Interviewer: The target is a cyclase/dehydrase from Nitrososphaerota, possibly a single domain of it: MGKVSRTIIMEAPVDDVFMYYARPEHVAGHFPEEAKMKVIPIKITEGWGVGTVMRIIGEFGGRTMQWDSITCEVTKNKKIVSKAMNGPFKKNVITVEFKEINDSTEVTFEADYILPQSIIGIIIDRLHVRKQVINGMDSSLQEVKKSVEEKHKEAVKEITVESKN

The starting design is a 76-residue minibinder: VNIDKLSDEYAIQSVVALLEERGGEAREEARELLRRLRRRGVSARRILEVFEAFQDAELVREAREILAELDAAEAQ

In silico complex, binder last:
Amino acid sequence: MGKVSRTIIMEAPVDDVFMYYARPEHVAGHFPEEAKMKVIPIKITEGWGVGTVMRIIGEFGGRTMQWDSITCEVTKNKKIVSKAMNGPFKKNVITVEFKEINDSTEVTFEADYILPQSIIGIIIDRLHVRKQVINGMDSSLQEVKKSVEEKHKEAVKEITVESKN
Amino acid sequence: VNIDKLSDEYAIQSVVALLEERGGEAREEARELLRRLRRRGVSARRILEVFEAFQDAELVREAREILAELDAAEAQ
């Protein structure tokens, strides 16, 4: 209980999809307009691996919230896990899992978070936040899907042209 | 969790939060809170509508089980 998960298929090789997610700024700004999300790199490790820190600033439940998210697990072509280091959450763990299916990739985006009952004496509308989280997850997945699929199609065309020349 | 001064929706959300954070360890506290909501006039349908909006099948299953237990207990 307390997890929300969304799964879609992206028509691109798992290596292409994984490498897109390995740089968190690629998925930033794909949340709903009302969330007004900004993702700011604070610390980038070599290869965007474990220890990479991104600052998240957004509007949730009508309030501006800010936290720093750290990448704590990276398994090539399988999984990326990040968690909040600070901010209003009692828990905030994001997991992206990748599964190769033929020439495509199944992506599962999971959010496991716990909000406090109130922040500075103001009771949080948990349902409104949950709806924003779900909409943001779906929007992010669709924008990544569009980007990686388009990039893959163009790469295939370039290889075909070069082989004829 | 003190639901006495919360709106029905926020009180239901507080029960959701309790179950999300503590799972089965909070079941008896969640049952008591849902019993109090039912006694103050909140329908089982309204409780389930709020639970369903969180889109967590385990959460909804747990709420359905608790509400059924409460209905059975009142029939006795």
């Amino acid at each position: 209980m307390g997890k929300v998960s969304r799964t879609i298929i992206m028509e691109a090789p798992v290596d292409d999809v994984f490498m897109y997610y390995a740089r968190p700024e690629h998925v930033a700004g794909h949340f709903p307009e009302e969330a007004k999300m900004k993702v700011i790199p604070i610390k980038i490790t070599e290869g965007w691996g474990v220890g990479t820190v991104m600052r998240i600033i957004g509007e949730f439940g009508g309030r501006t919230m800010q936290w720093d998210s750290i990448t704590c697990e990276v398994t090539k072509n399988k999984k990326i896990v990040s968690k909040a280091m600070n901010g209003p959450f009692k828990k905030n763990v994001i997991t992206v899992e990748f599964k190769e299916i033929n020439d495509s990739t199944e992506v599962t985006f999971e959010a496991d978070y716990i909000l406090p009952q109130s922040i500075i004496g103001i009771i949080i509308d948990r349902l409104h936040v949950r709806k924003q989280v779900i909409n943001g997850m779906d929007s992010s997945l669709q924008e990544v899907k569009k980007s990686v699929e388009e990039k893959h199609k163009e790469a295939v065309k370039e290889i075909t042209v070069e082989s004829k020349n | 969790v003190n639901i006495d001064k919360l709106s029905d929706e926020y009180a239901i959300q507080s029960v959701v939060a309790l179950l999300e954070e503590r799972g089965g360890e909070a079941r008896e506290e969640a049952r008591e809170l849902l019993r109090r909501l039912r006694r103050r006039g909140v329908s089982a349908r309204r409780i389930l509508e709020v639970f369903e909006a969180f889109q967590d099948a385990e959460l909804v299953r747990e709420a359905r089980e608790i509400l059924a237990e409460l209905d059975a207990a009142e029939a006795q």

Where do they meet?

Designer: Binder helix 1 lies along target I123 to L127 and reaches K90 and I114. Helix 3, the following loop and helix 4 meet target L127, R130, I134, R6 and the N-terminus. All structures and binding effects here are computed from modelled interfaces, not measured.

Interviewer: Say what Q13N with E62D does to the interaction.

Designer: It is predicted to loosen it greatly, leaving no reliable pose. Binder Q13 hydrogen-bonds to target D125 and the backbone of R126 and L127, while E62 only grazes target M1. Asparagine may be too short for those bonds, though both substitutions arrive together.

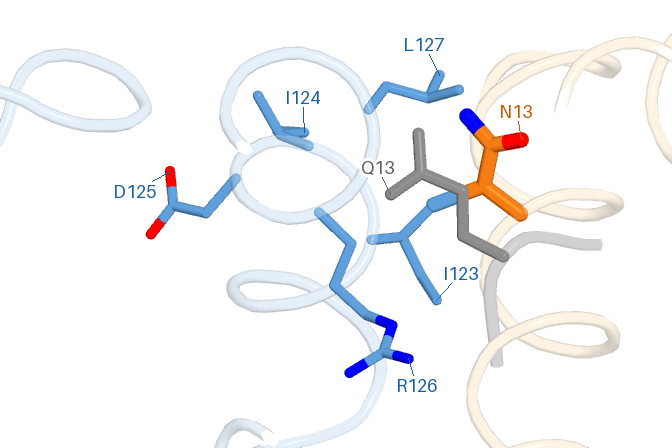
Q13N near target D125, R126 and L127, with the old side chain gray, the new orange and target residues blue. In every panel, a dashed line is a polar contact in that particular model; the text goes by what most predictions agree on, which may be fewer bonds.

Interviewer: Does E58R push affinity up or down?

Designer: Down, in the prediction. Binder E58 hydrogen-bonds to the backbone of target M1, whereas arginine finds no lasting partner, perhaps because it cannot accept that bond. The pose shifts, adding some packing but losing the salt bridges to target R130 and K90.

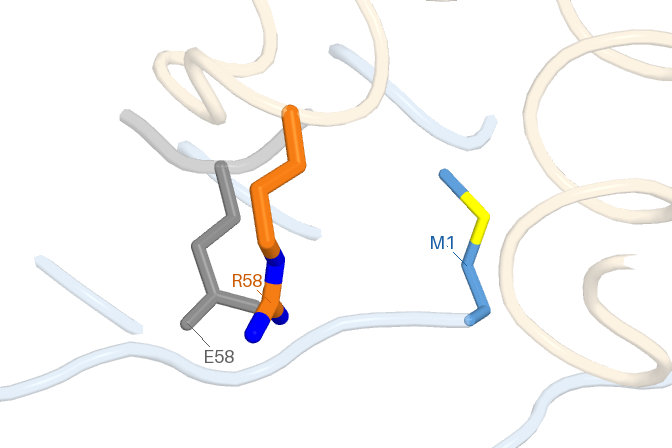
E58R beside target M1.

Interviewer: Is F54Q with Q55I a gain-of-affinity change?

Designer: No, predicted affinity falls sharply, and the placement becomes uncertain. Binder F54 rests against target R126, L127 and R130, while Q55 hydrogen-bonds to target R6 and touches I134. Losing either the ring or the polar amide could be responsible.

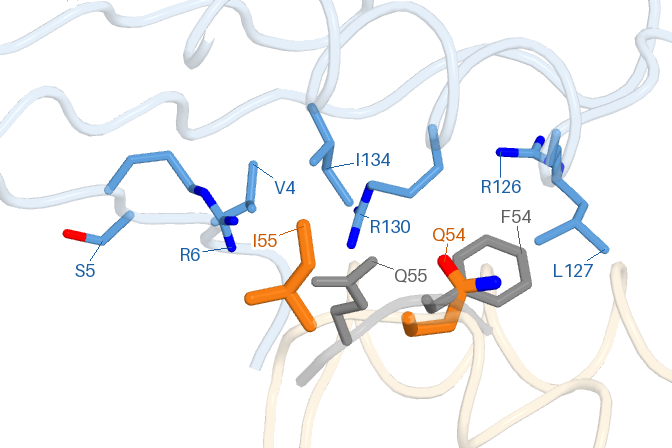
F54Q and Q55I overlaid on the earlier pose, near target R6, L127, R130 and I134.

Interviewer: What would you anticipate from S14T with E21I?

Designer: A large predicted improvement, and this variant becomes the baseline. Binder E21 gives up a salt bridge to target K90, and isoleucine nestles against target L115, P116, Q117 and I120, a mostly nonpolar patch that plausibly suits it better. T14, like the serine before it, only brushes the target.

The pose also shifts: binder V1 and L18 reach target I120, Y10 reaches I124, and Q13 loses its bond to the L127 backbone. The contacts point toward I21, but neither substitution is tested alone.

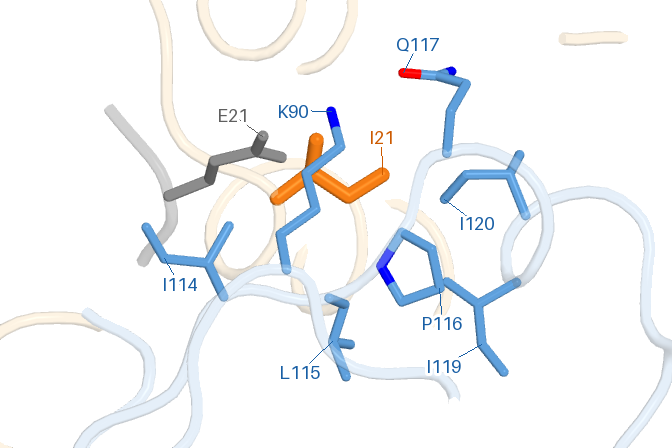
E21I among target K90, L115, P116, Q117 and I120.

Interviewer: What does E20Q with F54E do to the interaction?

Designer: It should loosen it severely, and the model finds no convincing arrangement. In the baseline, binder E20 forms a salt bridge with target R130, hydrogen-bonds to Y113 and pairs backbones with L115. Glutamine removes its charge, while F54E puts an acid against target L127. Either could be costly.

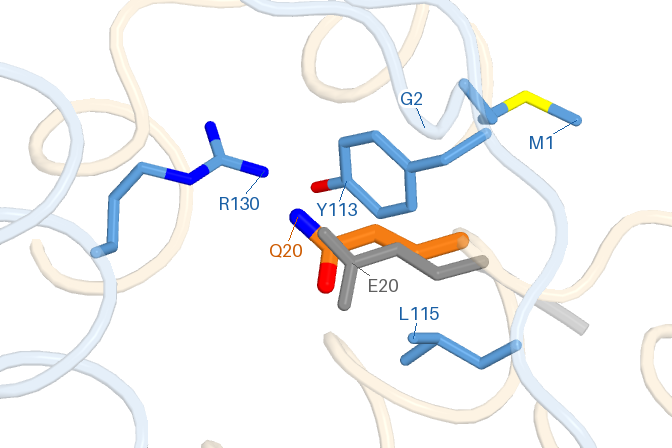
E20Q overlaid on the earlier pose, near target Y113, L115 and R130.

Interviewer: Which way does L19M with L59F move affinity?

Designer: Far down, by prediction, with no dependable docking. Both binder leucines lie against target M1. The replacements remain hydrophobic, so I infer that shape matters for at least one of them.

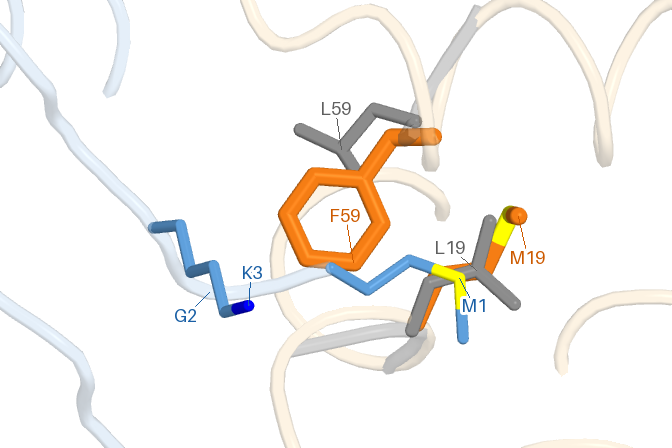
L19M and L59F overlaid on the earlier pose, around target M1.

Interviewer: Does Q13D with L59M gain affinity?

Designer: No, expected affinity drops steeply and the pose is unresolved. Aspartate shortens binder residue 13 and brings negative charge toward target D125, its former hydrogen-bond partner. Methionine also replaces a branched contact with target M1, so the blame stays unassigned.

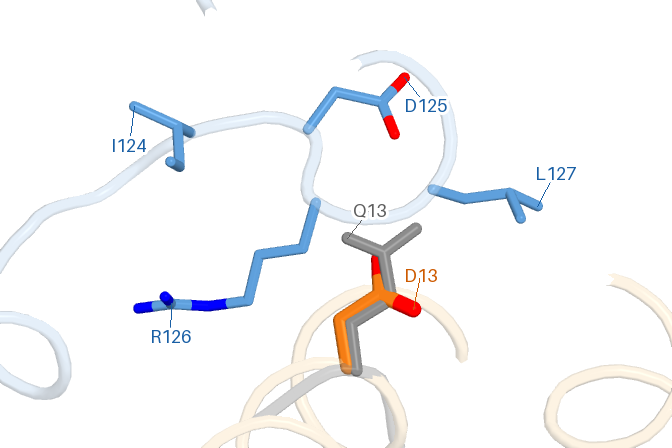
Q13D overlaid on the earlier pose, near target D125, R126 and L127.

Interviewer: If you tried Q55S with L59E, what would you expect?

Designer: A large predicted decline, without a trustworthy pose. Serine probably cannot reach target R6 and I134 as binder Q55 does, and glutamate puts a charge where L59 offers target M1 a nonpolar surface.

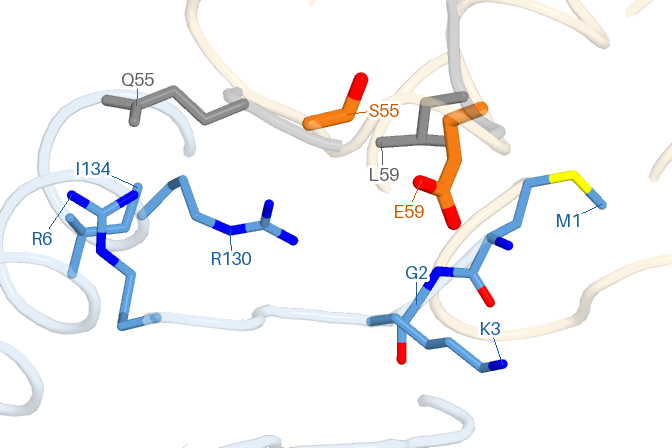
Q55S and L59E overlaid on the earlier pose, near target M1, R6 and I134.

Interviewer: Say what F54Y does to the interaction.

Designer: It is predicted to tighten it, and joins S14T and E21I in the baseline. Tyrosine keeps the ring against target L127 and R130, along with the backbone hydrogen bond to R130, but no longer touches R126. Binder D56 loses its bond to the backbone of target G2, and binder E9 comes close to the like-charged target D125. These contacts don't explain the gain.

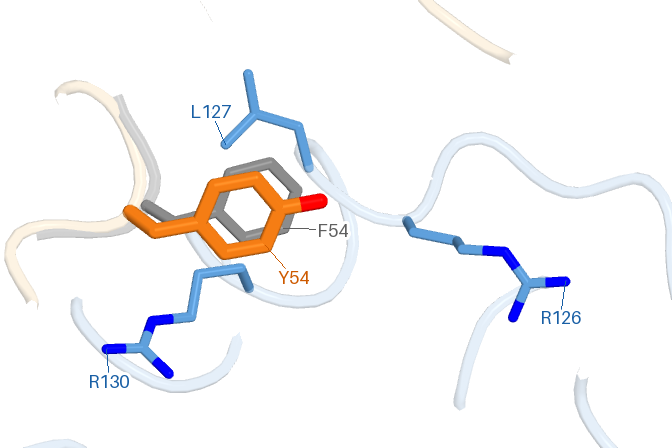
F54Y beside target R126, L127 and R130.

Interviewer: What's your opinion of Q13G with L19R: affinity up or down?

Designer: Well down in the model, which cannot place the binder with confidence. Glycine removes the side chain linking binder Q13 to target D125 and R126, and may weaken the helix. Arginine meanwhile replaces a hydrophobic partner of target M1 with a charged one.

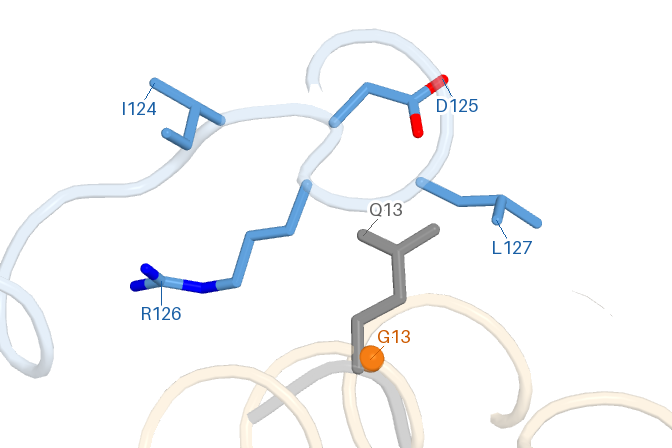
Q13G overlaid on the earlier pose, near target D125, R126 and L127.

Interviewer: Is D56W a gain-of-affinity substitution?

Designer: No, it greatly reduces predicted affinity, and no clear pose emerges. Binder D56 only skims target M1, G2, K3 and R130, so lost contacts explain little. Tryptophan may be too bulky for this loop, or an acid may suit the positive surroundings.

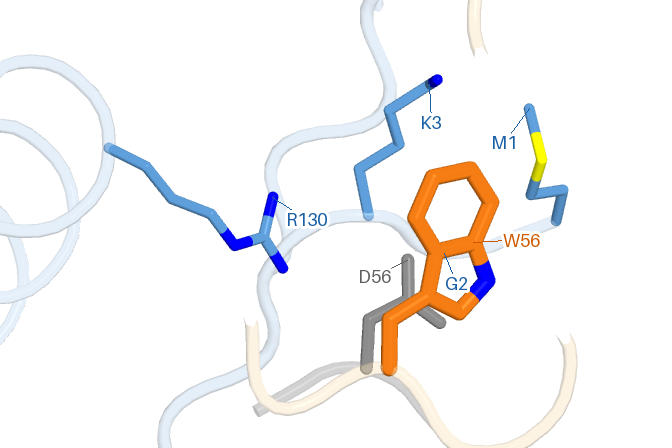
D56W near target M1, G2, K3 and R130.

Interviewer: What outcome do you anticipate for Q13Y with A17Y?

Designer: A steep computed decline, with the docking in doubt. Binder Q13 and A17 sit a helical turn apart, both against target R126. Two large rings could crowd that face, and glutamine's hydrogen bonds would be hard to retain.

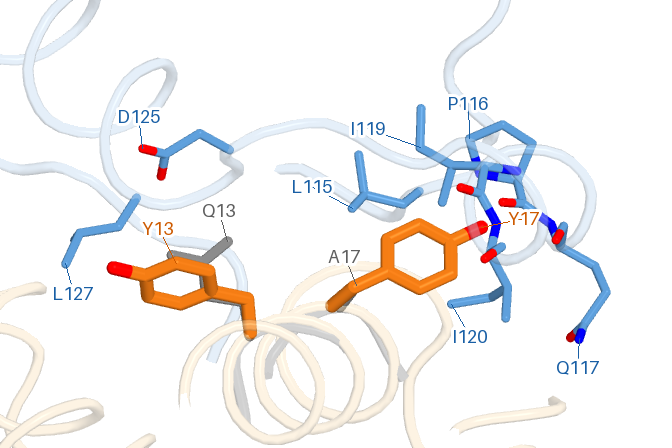
Q13Y and A17Y overlaid on the earlier pose, near target L115, I120, D125 and L127.

Interviewer: How does E20T with I21M affect the interaction?

Designer: The prediction is a much looser interaction, with no settled pose. Threonine cannot reproduce binder E20's salt bridge to target R130, and flexible methionine may fit target L115 to I120 less snugly than isoleucine. Their effects can't be separated.

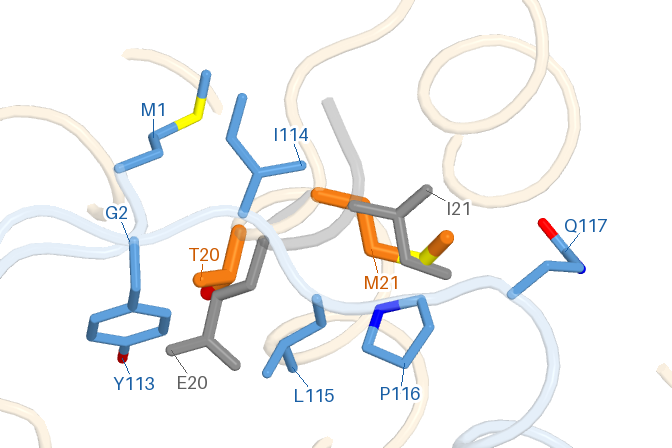
E20T and I21M overlaid on the earlier pose, near target Y113, L115, P116 and Q117.

Interviewer: Does Y10E with Y54V raise or lower affinity?

Designer: It lowers modelled affinity greatly, and the binder's position becomes unclear. Binder Y10 covers target I123, I124 and D125, where glutamate would offer less nonpolar surface and face another acid. Valine at 54 probably cannot span target L127 and R130 as a ring does.

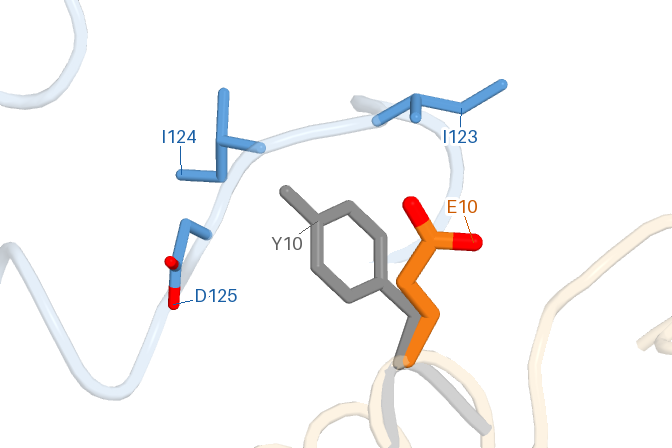
Y10E overlaid on the earlier pose, near target I123, I124 and D125.

Interviewer: Does I21L improve affinity?

Designer: No, predicted affinity is far lower, with no credible pose. Leucine matches isoleucine in size but branches one carbon farther out. That suggests the patch at target L115, P116, Q117 and I120 selects for shape as well as hydrophobicity.

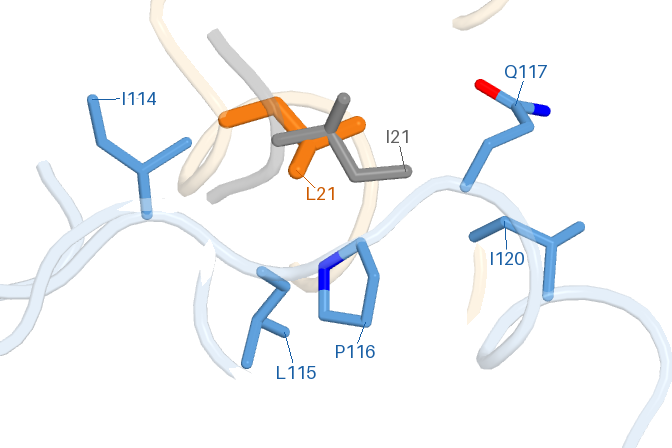
I21L overlaid on the earlier pose, near target L115, P116, Q117 and I120.

Interviewer: What would you expect of E20D?

Designer: A large decline in computed binding, and an undetermined pose. Aspartate keeps the charge but is one carbon shorter, so binder residue 20 presumably needs glutamate's reach to engage target R130 and Y113.

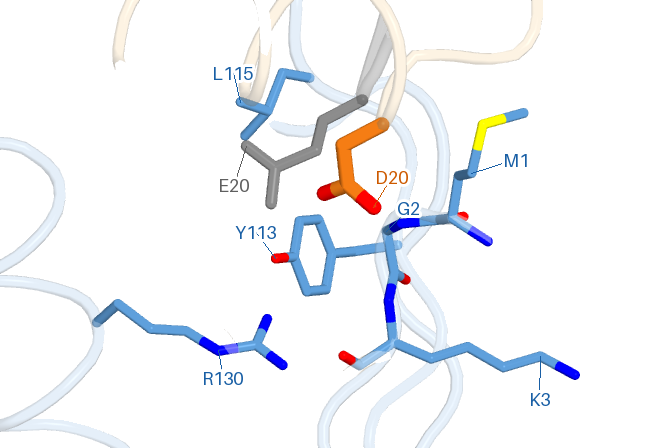
E20D overlaid on the earlier pose, near target Y113, L115 and R130.

Interviewer: Say what A17I does to the interaction.

Designer: It is expected to loosen it drastically, with no well-defined complex. Binder A17 sits against target R126, and a branched side chain probably lacks room there, which would also fit the variant containing A17Y.

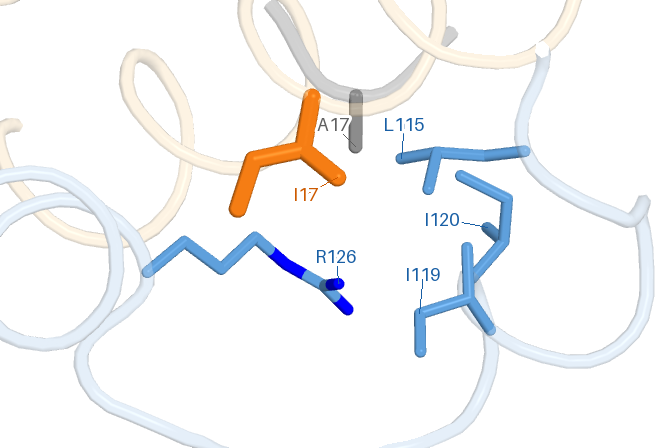
A17I overlaid on the earlier pose, near target L115, I120 and R126.

Interviewer: Which design comes out best overall?

Designer: The one carrying S14T, E21I and F54Y, predicted to bind far better than the start through a confidently modelled interface: VNIDKLSDEYAIQTVVALLEIRGGEAREEARELLRRLRRRGVSARRILEVFEAYQDAELVREAREILAELDAAEAQ

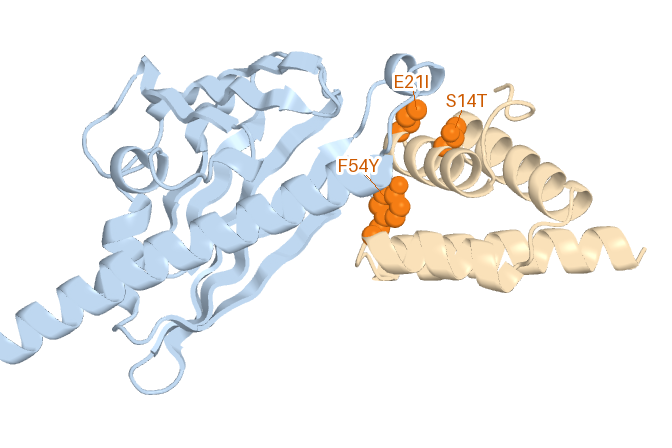
The final complex, with the target pale blue, the binder pale orange and side chains that differ from the start as orange spheres.

Interviewer: What does this target want from a binder?

Designer: The predictions favor isoleucine at binder position 21 against target L115 to I120, glutamate at 20 reaching target R130 and Y113, and a small residue at 17. They prefer tyrosine to phenylalanine at 54, over target L127 and R130, and keep E58 by the target's N-terminus. Binder R22, never varied, also bonds to that terminus and to target D112 and Y113.

Less certainly, since they change only in pairs, the predictions favor binder Y10 on target I123 and I124, Q13 bonding to D125, Q55 bonding to R6, and L19 and L59 around M1. They argue against bulk at 17 or 56, a positive charge at 58, and assuming that close relatives are interchangeable at 20 or 21.